# Fitting a nanobody to the helices of a pterin dehydratase

A helical surface that mixes oily and charged side chains poses an awkward chemical problem. A binder gains by shielding leucine and isoleucine from water, but pays for burying a neighboring glutamate or lysine without offering it a partner. Our target, a putative pterin-4-alpha-carbinolamine dehydratase from Chloroflexota, presents just such a surface.

Target sequence: MTSSLSNMKCSACRRDSPHVSESEIADMKPSIPDWNLIDESSVPKLDKEFKFKDFETALIFTNAIGSLAEEQGHHPKITTEWGKVSVCWWTHKIRNLHKNDFIMAAKTDVLYTKLENS

Starting nanobody: EVQLVESGGGLVQAGGSLRLSCAASGSISDILELGWYRQAPGKQRVVVASILRSDLKYYSNSVKGRFTISRDNAKNTVYLQMNSLKPEDTAVYYCWLLDSGLNFYWGQGTQVTVSS

Modelled complex:
């Protein structure tokens, strides 16, 4: 059994670290199938919208992502609205995607699933 | 595997104070976040306050300035000091815990009743 992305830890990323390759994306994307690979001002990013029944539940999720980000030392853009939270991962130092972004996207999915099932 | 037990609820007159405690026991992984929500009869649950591992705190606008969240890491316990209580604060108060495995645990709740 291979380790899932959600069980991995983020690693240090340097300004000169290489971005993920097309083959690495192909390997990792199936683990986060509902995340959109987008390009924003020439910066590739992973983006996903999460739905909730109200604003308070959206805030619980937002704060949980904050806790996760602090734990792993890797931080997203979060937009919280009534009934939805948009989460966007990319690596600021390289203005691109790094394996960490896929790890965090996978952890974000687990967090959402566990919150829904609680 | 983790159990949360709330205590400190009760009946109090408006303007009074209560201190809620929530003790975590069992096989506890590193804690990322502890918090409190409340649910009044017939209403949706509402987040009241939470505290992150980094000690960053969140309060809902309805309790900001009146409630204080804190924790004792040695005891795996979170506290909610509730001052200047109002009848609108009447609810069952539940704590929750998010651990490093991304598991949520929820308590069974403690009743807080504020009489006018």
């Amino acid at each position: 059994m291979t380790s899932s992305l959600s069980n991995m830890k983020c690693s240090a990323c340097r300004r000169d670290s290489p971005h993920v390759s097309e083959s690495e994306i192909a390997d990792m994307k199936p683990s986060i199938p509902d995340w959109n690979l987008i390009d924003e001002s020439s910066v590739p990013k992973l983006d996903k919208e999460f739905k909730f029944k109200d604003f308070e539940t959206a805030l619980i999720f937002t704060n949980a992502i904050g806790s996760l980000a602090e734990e792993q030392g890797h931080h997203p853009k979060i937009t919280t609205e009534w009934g939805k939270v948009s989460v966007c991962w990319w690596t600021h130092k390289i203005r691109n995607l790094h394996k960490n972004d896929f790890i965090m996207a996978a952890k974000t999915d687990v967090l959402y699933t566990k919150l829904e099932n609680s | 595997e983790v159990q949360l037990v709330e205590s400190g609820g009760g009946l109090v007159q408006a303007g009074g104070s209560l201190r809620l405690s929530c003790a975590a026991s069992g096989s506890i992984s590193d804690i990322l976040e502890l918090g409190w929500y409340r649910q009044a009869p017939g209403k949706q649950r509402v987040v009241v306050a939470s505290i992150l591992r980094s000690d960053l705190k969140y309060y809902s606008n309805s309790v900001k300035g009146r409630f204080t969240i804190s924790r004792d890491n040695a005891k795996n316990t979170v506290y909610l000091q509730m001052n200047s209580l109002k009848p609108e604060d009447t609810a069952v108060y539940y704590c929750w815990l998010l651990d490093s495995g991304l598991n949520f645990y929820w308590g069974q709740g403690t009743q807080v009743t504020v009489s006018s």

Residues are numbered sequentially along each chain, without an antibody numbering scheme. All structures and binding effects here are computed, and none has been tested experimentally.

In the starting model, the nanobody's CDR3 loop lays Leu98, Leu102 and Phe104 around target Leu111. CDR1 and CDR2 face target Asn63, Ser67 and Glu71, while the framework reaches target Ile60 and Leu115. This nanobody is our initial lead, and each design is built from and compared with the current lead.

## E33M

E33M in CDR1 is predicted to be tolerated, and the lead stays unchanged. Glutamate touches target Asn63, while methionine also reaches Ile60 and Ala64. However, binder Arg53 loses its salt bridge to target Glu71, and binder Asp30 approaches that same negative charge, which may offset the extra packing.

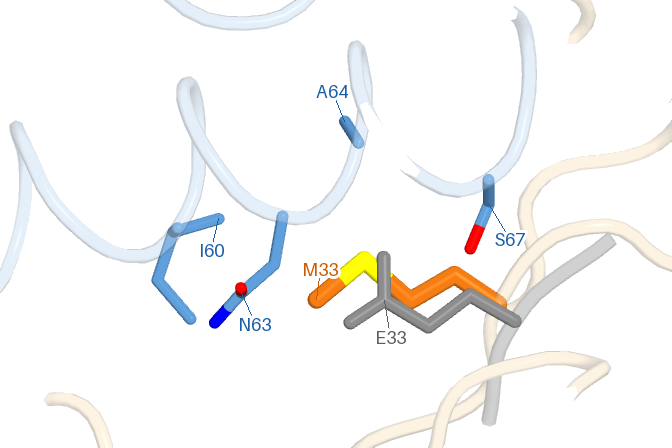
E33M, with the old side chain in gray, the new one in orange, and target Ile60, Asn63, Ala64 and Ser67 in blue. The close-ups each come from a single predicted structure, whose polar contacts are dashed; the text goes by what most predictions agree on, which may be fewer bonds.

## L102I/N103K

The CDR3 pair L102I/N103K is predicted to diminish binding and is dropped. In the lead, Leu102 rests against target Lys107, Val110 and Leu111, and binder Asn103 hydrogen-bonds to target Lys114. The variant cannot be placed reliably, so altered branching and lysine-lysine repulsion are only possible causes.

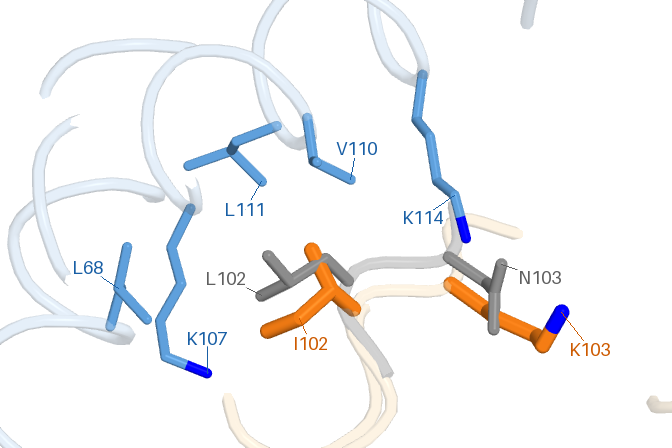
L102I/N103K laid onto the lead's pose, beside target Lys107, Val110, Leu111 and Lys114.

## L52V/F104L

L52V/F104L is predicted to be neutral and is not kept. The nanobody shifts: its residue 52 moves from target Ser67 to Asn63, and its residue 104 keeps target Leu115 but leaves Ala64, Leu111 and Lys114. New contacts from binder Tyr58 to target Glu56 and Leu59 may compensate.

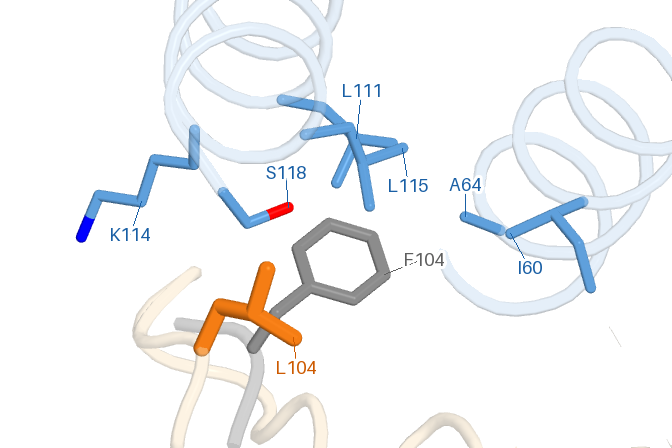
F104L with target Ala64, Leu111, Lys114 and Leu115.

## L32R/G101D

The calculation disfavors L32R/G101D. The lead's Leu32 lies against target Glu71, and its Gly101 backbone hydrogen-bonds to target Lys114. Both new charges look complementary on paper, yet no dependable binding geometry emerges. Leucine's packing or glycine's flexibility may be worth more than the charge pairs.

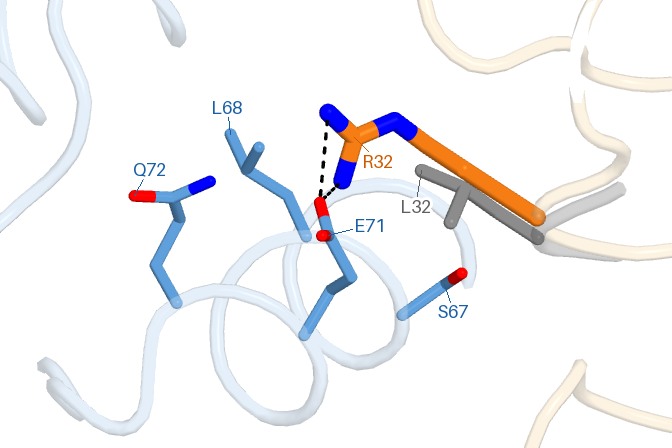
L32R near target Ser67, Leu68, Glu71 and Gln72.

## R53S

In CDR2, R53S is predicted to be tolerated, without a gain that would change the lead. Serine cannot reproduce arginine's salt bridge to target Glu71, which suggests that the bridge contributes little. The variant's placement is uncertain, so that reading is tentative.

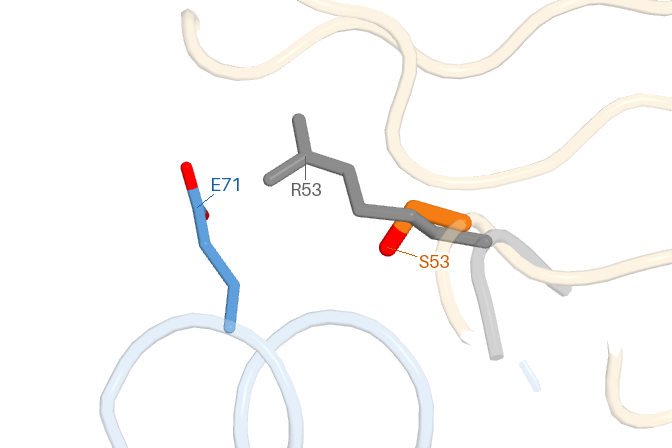
R53S beside target Glu71.

## L52T

L52T is predicted to boost binding, and this design becomes the current lead. Both leucine and threonine contact target Ser67, so the contacts alone do not explain the gain. A smaller side chain with a hydroxyl may suit this polar stretch of helix.

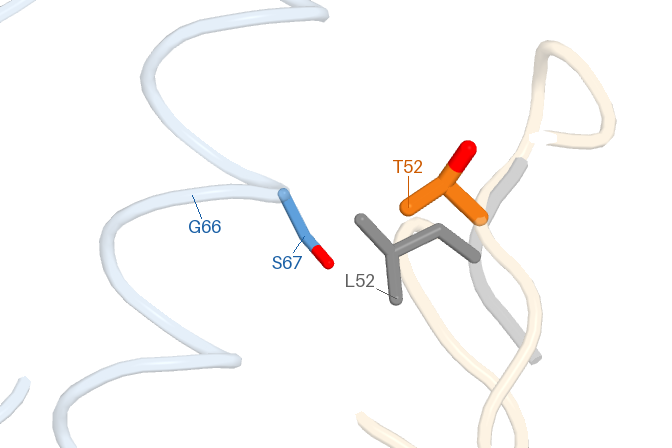
L52T against target Gly66 and Ser67.

## E33M/S100A

E33M/S100A is favored by the calculation, and both mutations carry forward. Binder Met33 gives up glutamate's hydrogen bond to target Ser67 and spans Ile60, Asn63 and Ala64. Binder Ala100 settles against target Glu71, which serine only grazed. The gain comes despite losing the Arg53 salt bridge and the Asn103 hydrogen bond on the binder side. Since E33M alone was neutral earlier, the benefit could come from alanine, the pairing or the new Thr52 background.

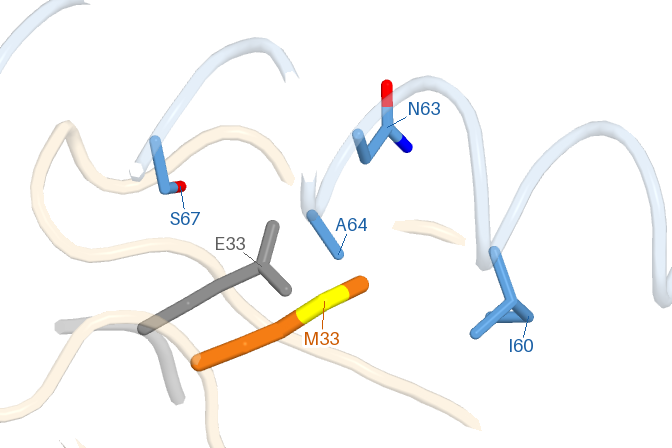
E33M facing target Ile60, Asn63, Ala64 and Ser67.

## M33I/Y58D

M33I/Y58D is predicted to be severely damaging, and yields no trustworthy complex. Isoleucine may lack methionine's reach across target Ile60, Asn63 and Ala64. Meanwhile, binder Tyr58 contacts target Leu59 and hydrogen-bonds to target Glu56, which an aspartate could repel. Either mutation could be responsible.

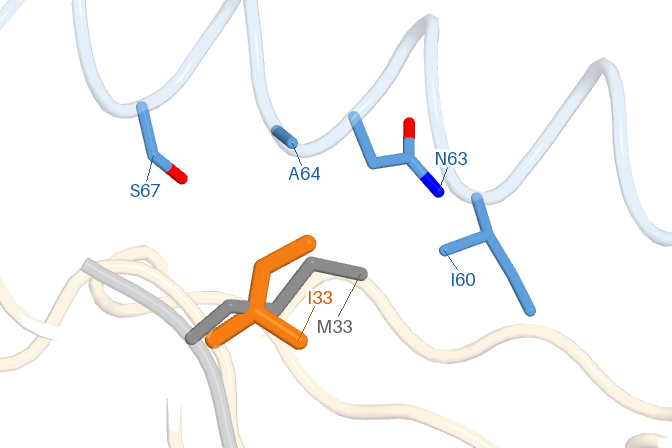
M33I with target Ile60, Asn63, Ala64 and Ser67.

## A100P/L102A

The calculation strongly disfavors A100P/L102A and leaves its orientation unresolved. In the current lead, Leu102 nestles among target Leu68, Lys107 and Val110, with a backbone hydrogen bond to Lys114. Alanine would fill little of that space, and proline could distort the loop where binder Ala100 meets target Glu71.

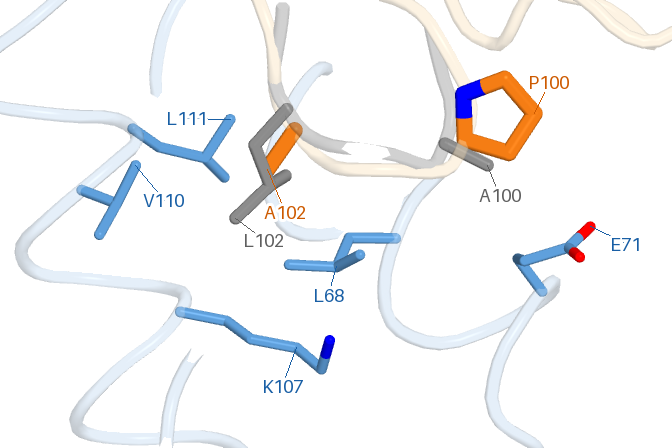
A100P/L102A among target Leu68, Glu71, Lys107, Val110 and Leu111.

## L56Y/F104H

Binding is predicted to diminish with L56Y/F104H. Binder Tyr56 makes fuller contact with target Asn63 than leucine did. Binder His104 touches target Lys114 and hydrogen-bonds to Ser118, but loses phenylalanine's contact with Leu115. Giving up that nonpolar contact may outweigh the additions, although the tyrosine could also be costly.

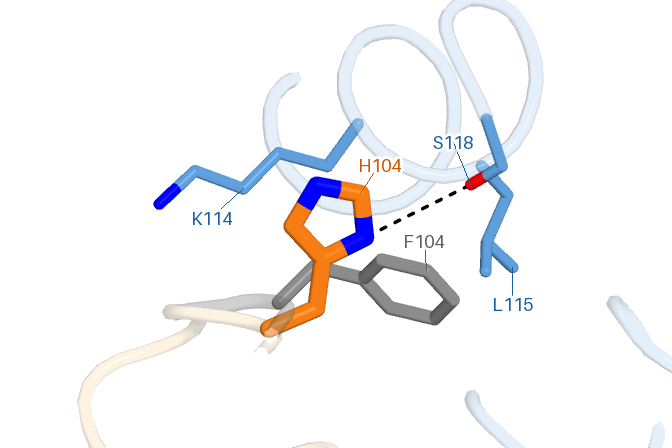
F104H beside target Lys114, Leu115 and Ser118.

## L56I/Y58L

The CDR2 pair L56I/Y58L is predicted to be advantageous and joins the lead. Binder residue 56 still only brushes target Asn63. Binder Leu58 covers target Leu59 and Ile60, giving up tyrosine's hydrogen bond to Glu56, which now bonds to the backbone of framework Asn61. Matching leucine to an oily patch is a plausible explanation, but neither mutation is tested alone.

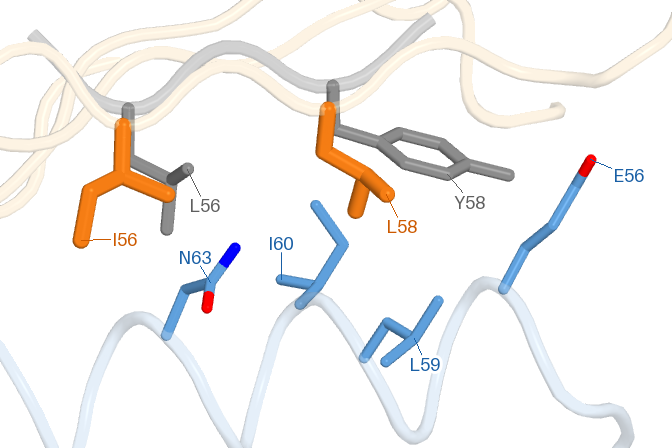
L56I/Y58L with target Glu56, Leu59, Ile60 and Asn63.

## L102Y

L102Y is predicted to diminish binding sharply. The variant has no reliable bound model, but this single mutation shows that the position itself is sensitive. Tyrosine's rigid ring is probably too bulky for the space leucine occupies between target Leu68, Lys107 and Val110.

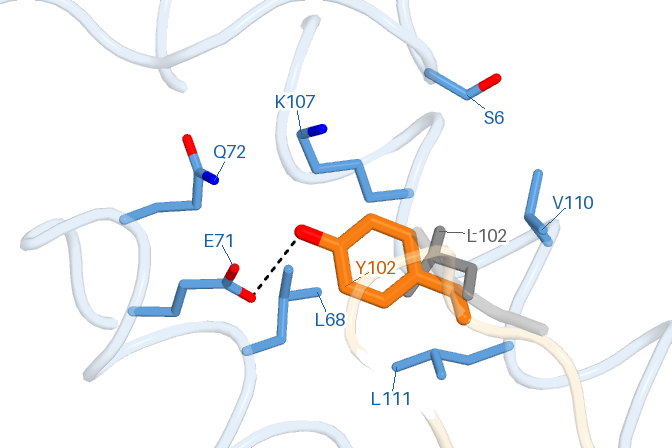
L102Y among target Leu68, Lys107, Val110 and Leu111.

## L32H

L32H is strongly disfavored by the calculation. Histidine keeps leucine's contacts with target Ser67, Leu68 and Glu71, and even adds a hydrogen bond to Glu71. However, binder Arg53 loses touch with target Ser67 and Glu71, and binder Ala100 also leaves that glutamate. The polar ring may make its bond at the expense of the surrounding fit.

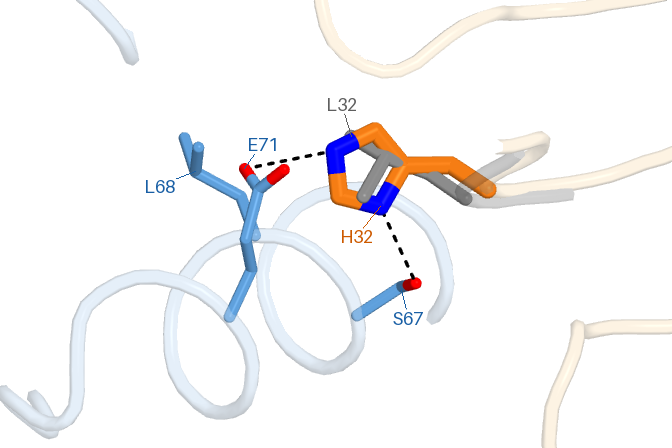
L32H against target Ser67, Leu68 and Glu71.

## M33L

M33L is predicted to be damaging. Leucine retains the contact with target Ala64 but misses Ile60 and Asn63. Both side chains are nonpolar, so methionine's advantage probably lies in its longer, unbranched shape.

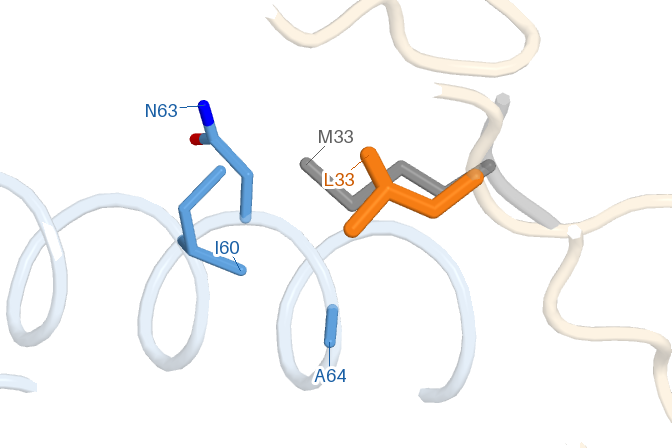
M33L beside target Ile60, Asn63 and Ala64.

## L102H

With L102H, binding is predicted to diminish greatly, and the nanobody's position becomes uncertain. Histidine is smaller than tyrosine but still flat and polar. It seems a poor substitute for leucine against target Leu68, Val110 and the hydrocarbon stem of Lys107.

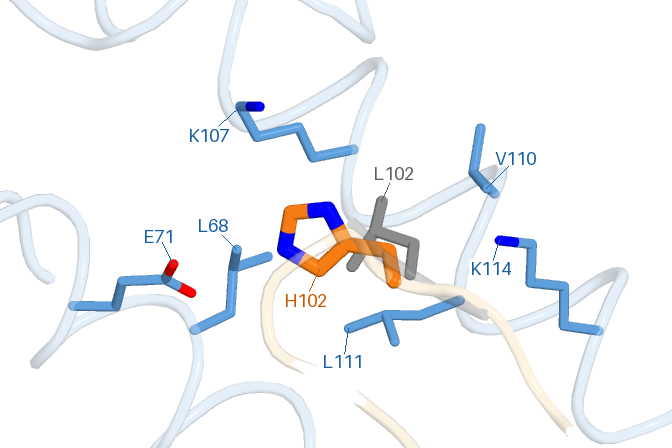
L102H with target Leu68, Lys107, Val110, Leu111 and Lys114.

## T52D

The calculation disfavors T52D. In the current lead, Thr52 sits against target Asn63, whereas aspartate only skims Asn63 and Ser67. A carboxylate is costly to draw out of water, and these neutral neighbors offer no countercharge, which may explain the loss.

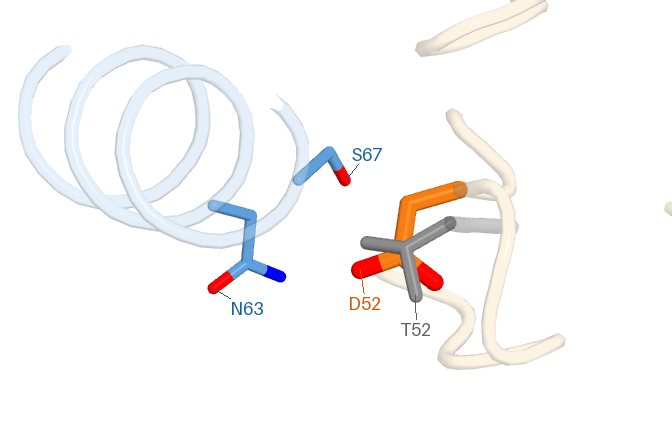
T52D near target Asn63 and Ser67.

## I56Y/L102M

I56Y/L102M is predicted to be damaging. Binder Met102 preserves leucine's contacts, while Tyr56 trades isoleucine's faint touch on target Asn63 for no lasting partner. Target Ser67 also loses its hydrogen bond to the binder's Leu32 backbone and its contact with binder Arg53. The cost cannot be assigned to either mutation.

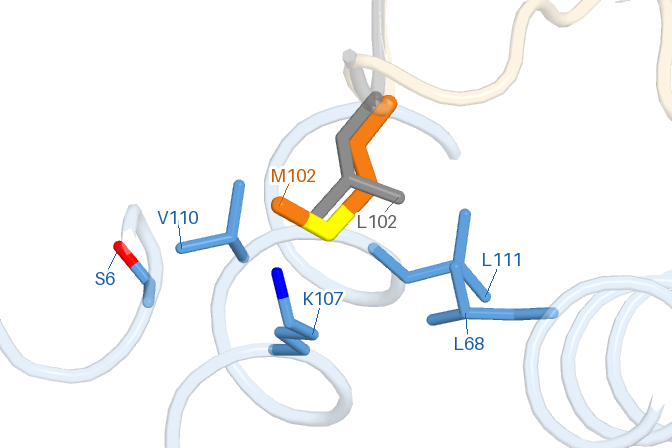
L102M among target Leu68, Lys107, Val110 and Leu111.

## F104L

On its own, F104L is predicted to boost binding and is kept. Leucine maintains phenylalanine's contacts with target Lys114 and Leu115, and binder Leu102 now reaches target Leu111. The smaller side chain may let CDR3 settle closer. The earlier neutral result included L52V and came from a different lead, so context appears to matter.

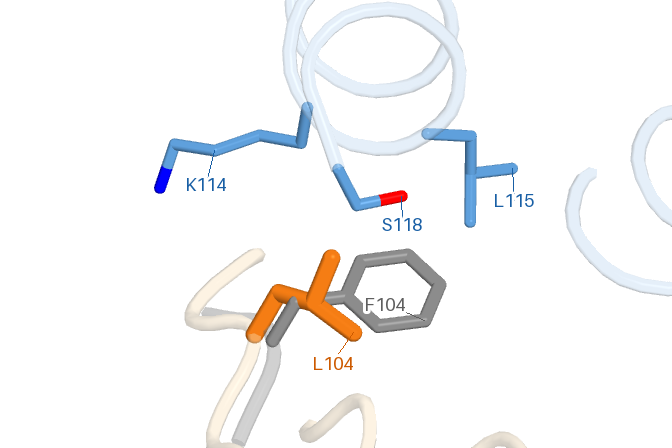
F104L against target Lys114, Leu115 and Ser118.

## E33M/L52T/L56I/Y58L/S100A/F104L

The best design overall combines these six mutations and is predicted to bind far better than the starting nanobody. Its interface is modeled with confidence.

Final nanobody: EVQLVESGGGLVQAGGSLRLSCAASGSISDILMLGWYRQAPGKQRVVVASITRSDIKLYSNSVKGRFTISRDNAKNTVYLQMNSLKPEDTAVYYCWLLDAGLNLYWGQGTQVTVSS

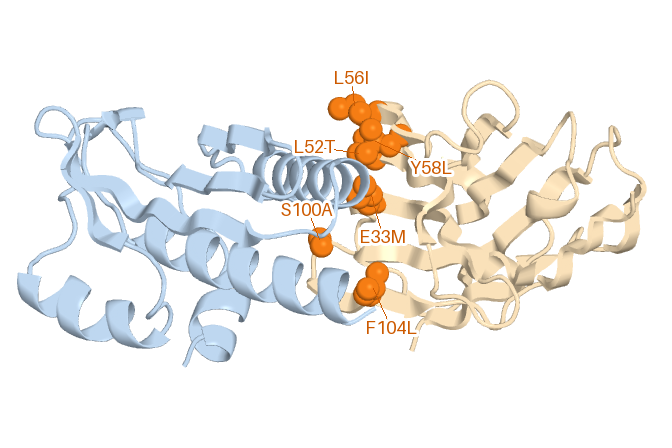
The final complex, with the target in pale blue, the nanobody in pale orange and side chains that differ from the start as orange spheres.

## What this target wants from a binder

The predictions favor aliphatic side chains of particular shapes. The clearest preferences are binder Leu102, among target Leu68, Lys107, Val110 and Leu111, and binder Leu32, against target Ser67, Leu68 and Glu71. At binder position 33, methionine's reach across target Ile60, Asn63 and Ala64 is preferred, while at 104 leucine suits target Lys114 and Leu115.

Near target Asn63, the calculations favor a small, uncharged threonine at binder position 52. Binder Leu58, over target Leu59 and Ile60, and binder Ala100, beside target Glu71, also belong to favored designs, though each arrives with a second mutation. The binder's backbone supplies the hydrogen bonds to target Glu56, Ser67 and Lys114.

The predictions argue against polar rings at binder positions 32 and 102, shorter branched side chains at 33, and aspartate at 52. Every design that introduces a charged residue is disfavored, although most carry another mutation too. On this surface, an added hydrogen bond or apparent charge match is not expected to pay if it disturbs the packing around it.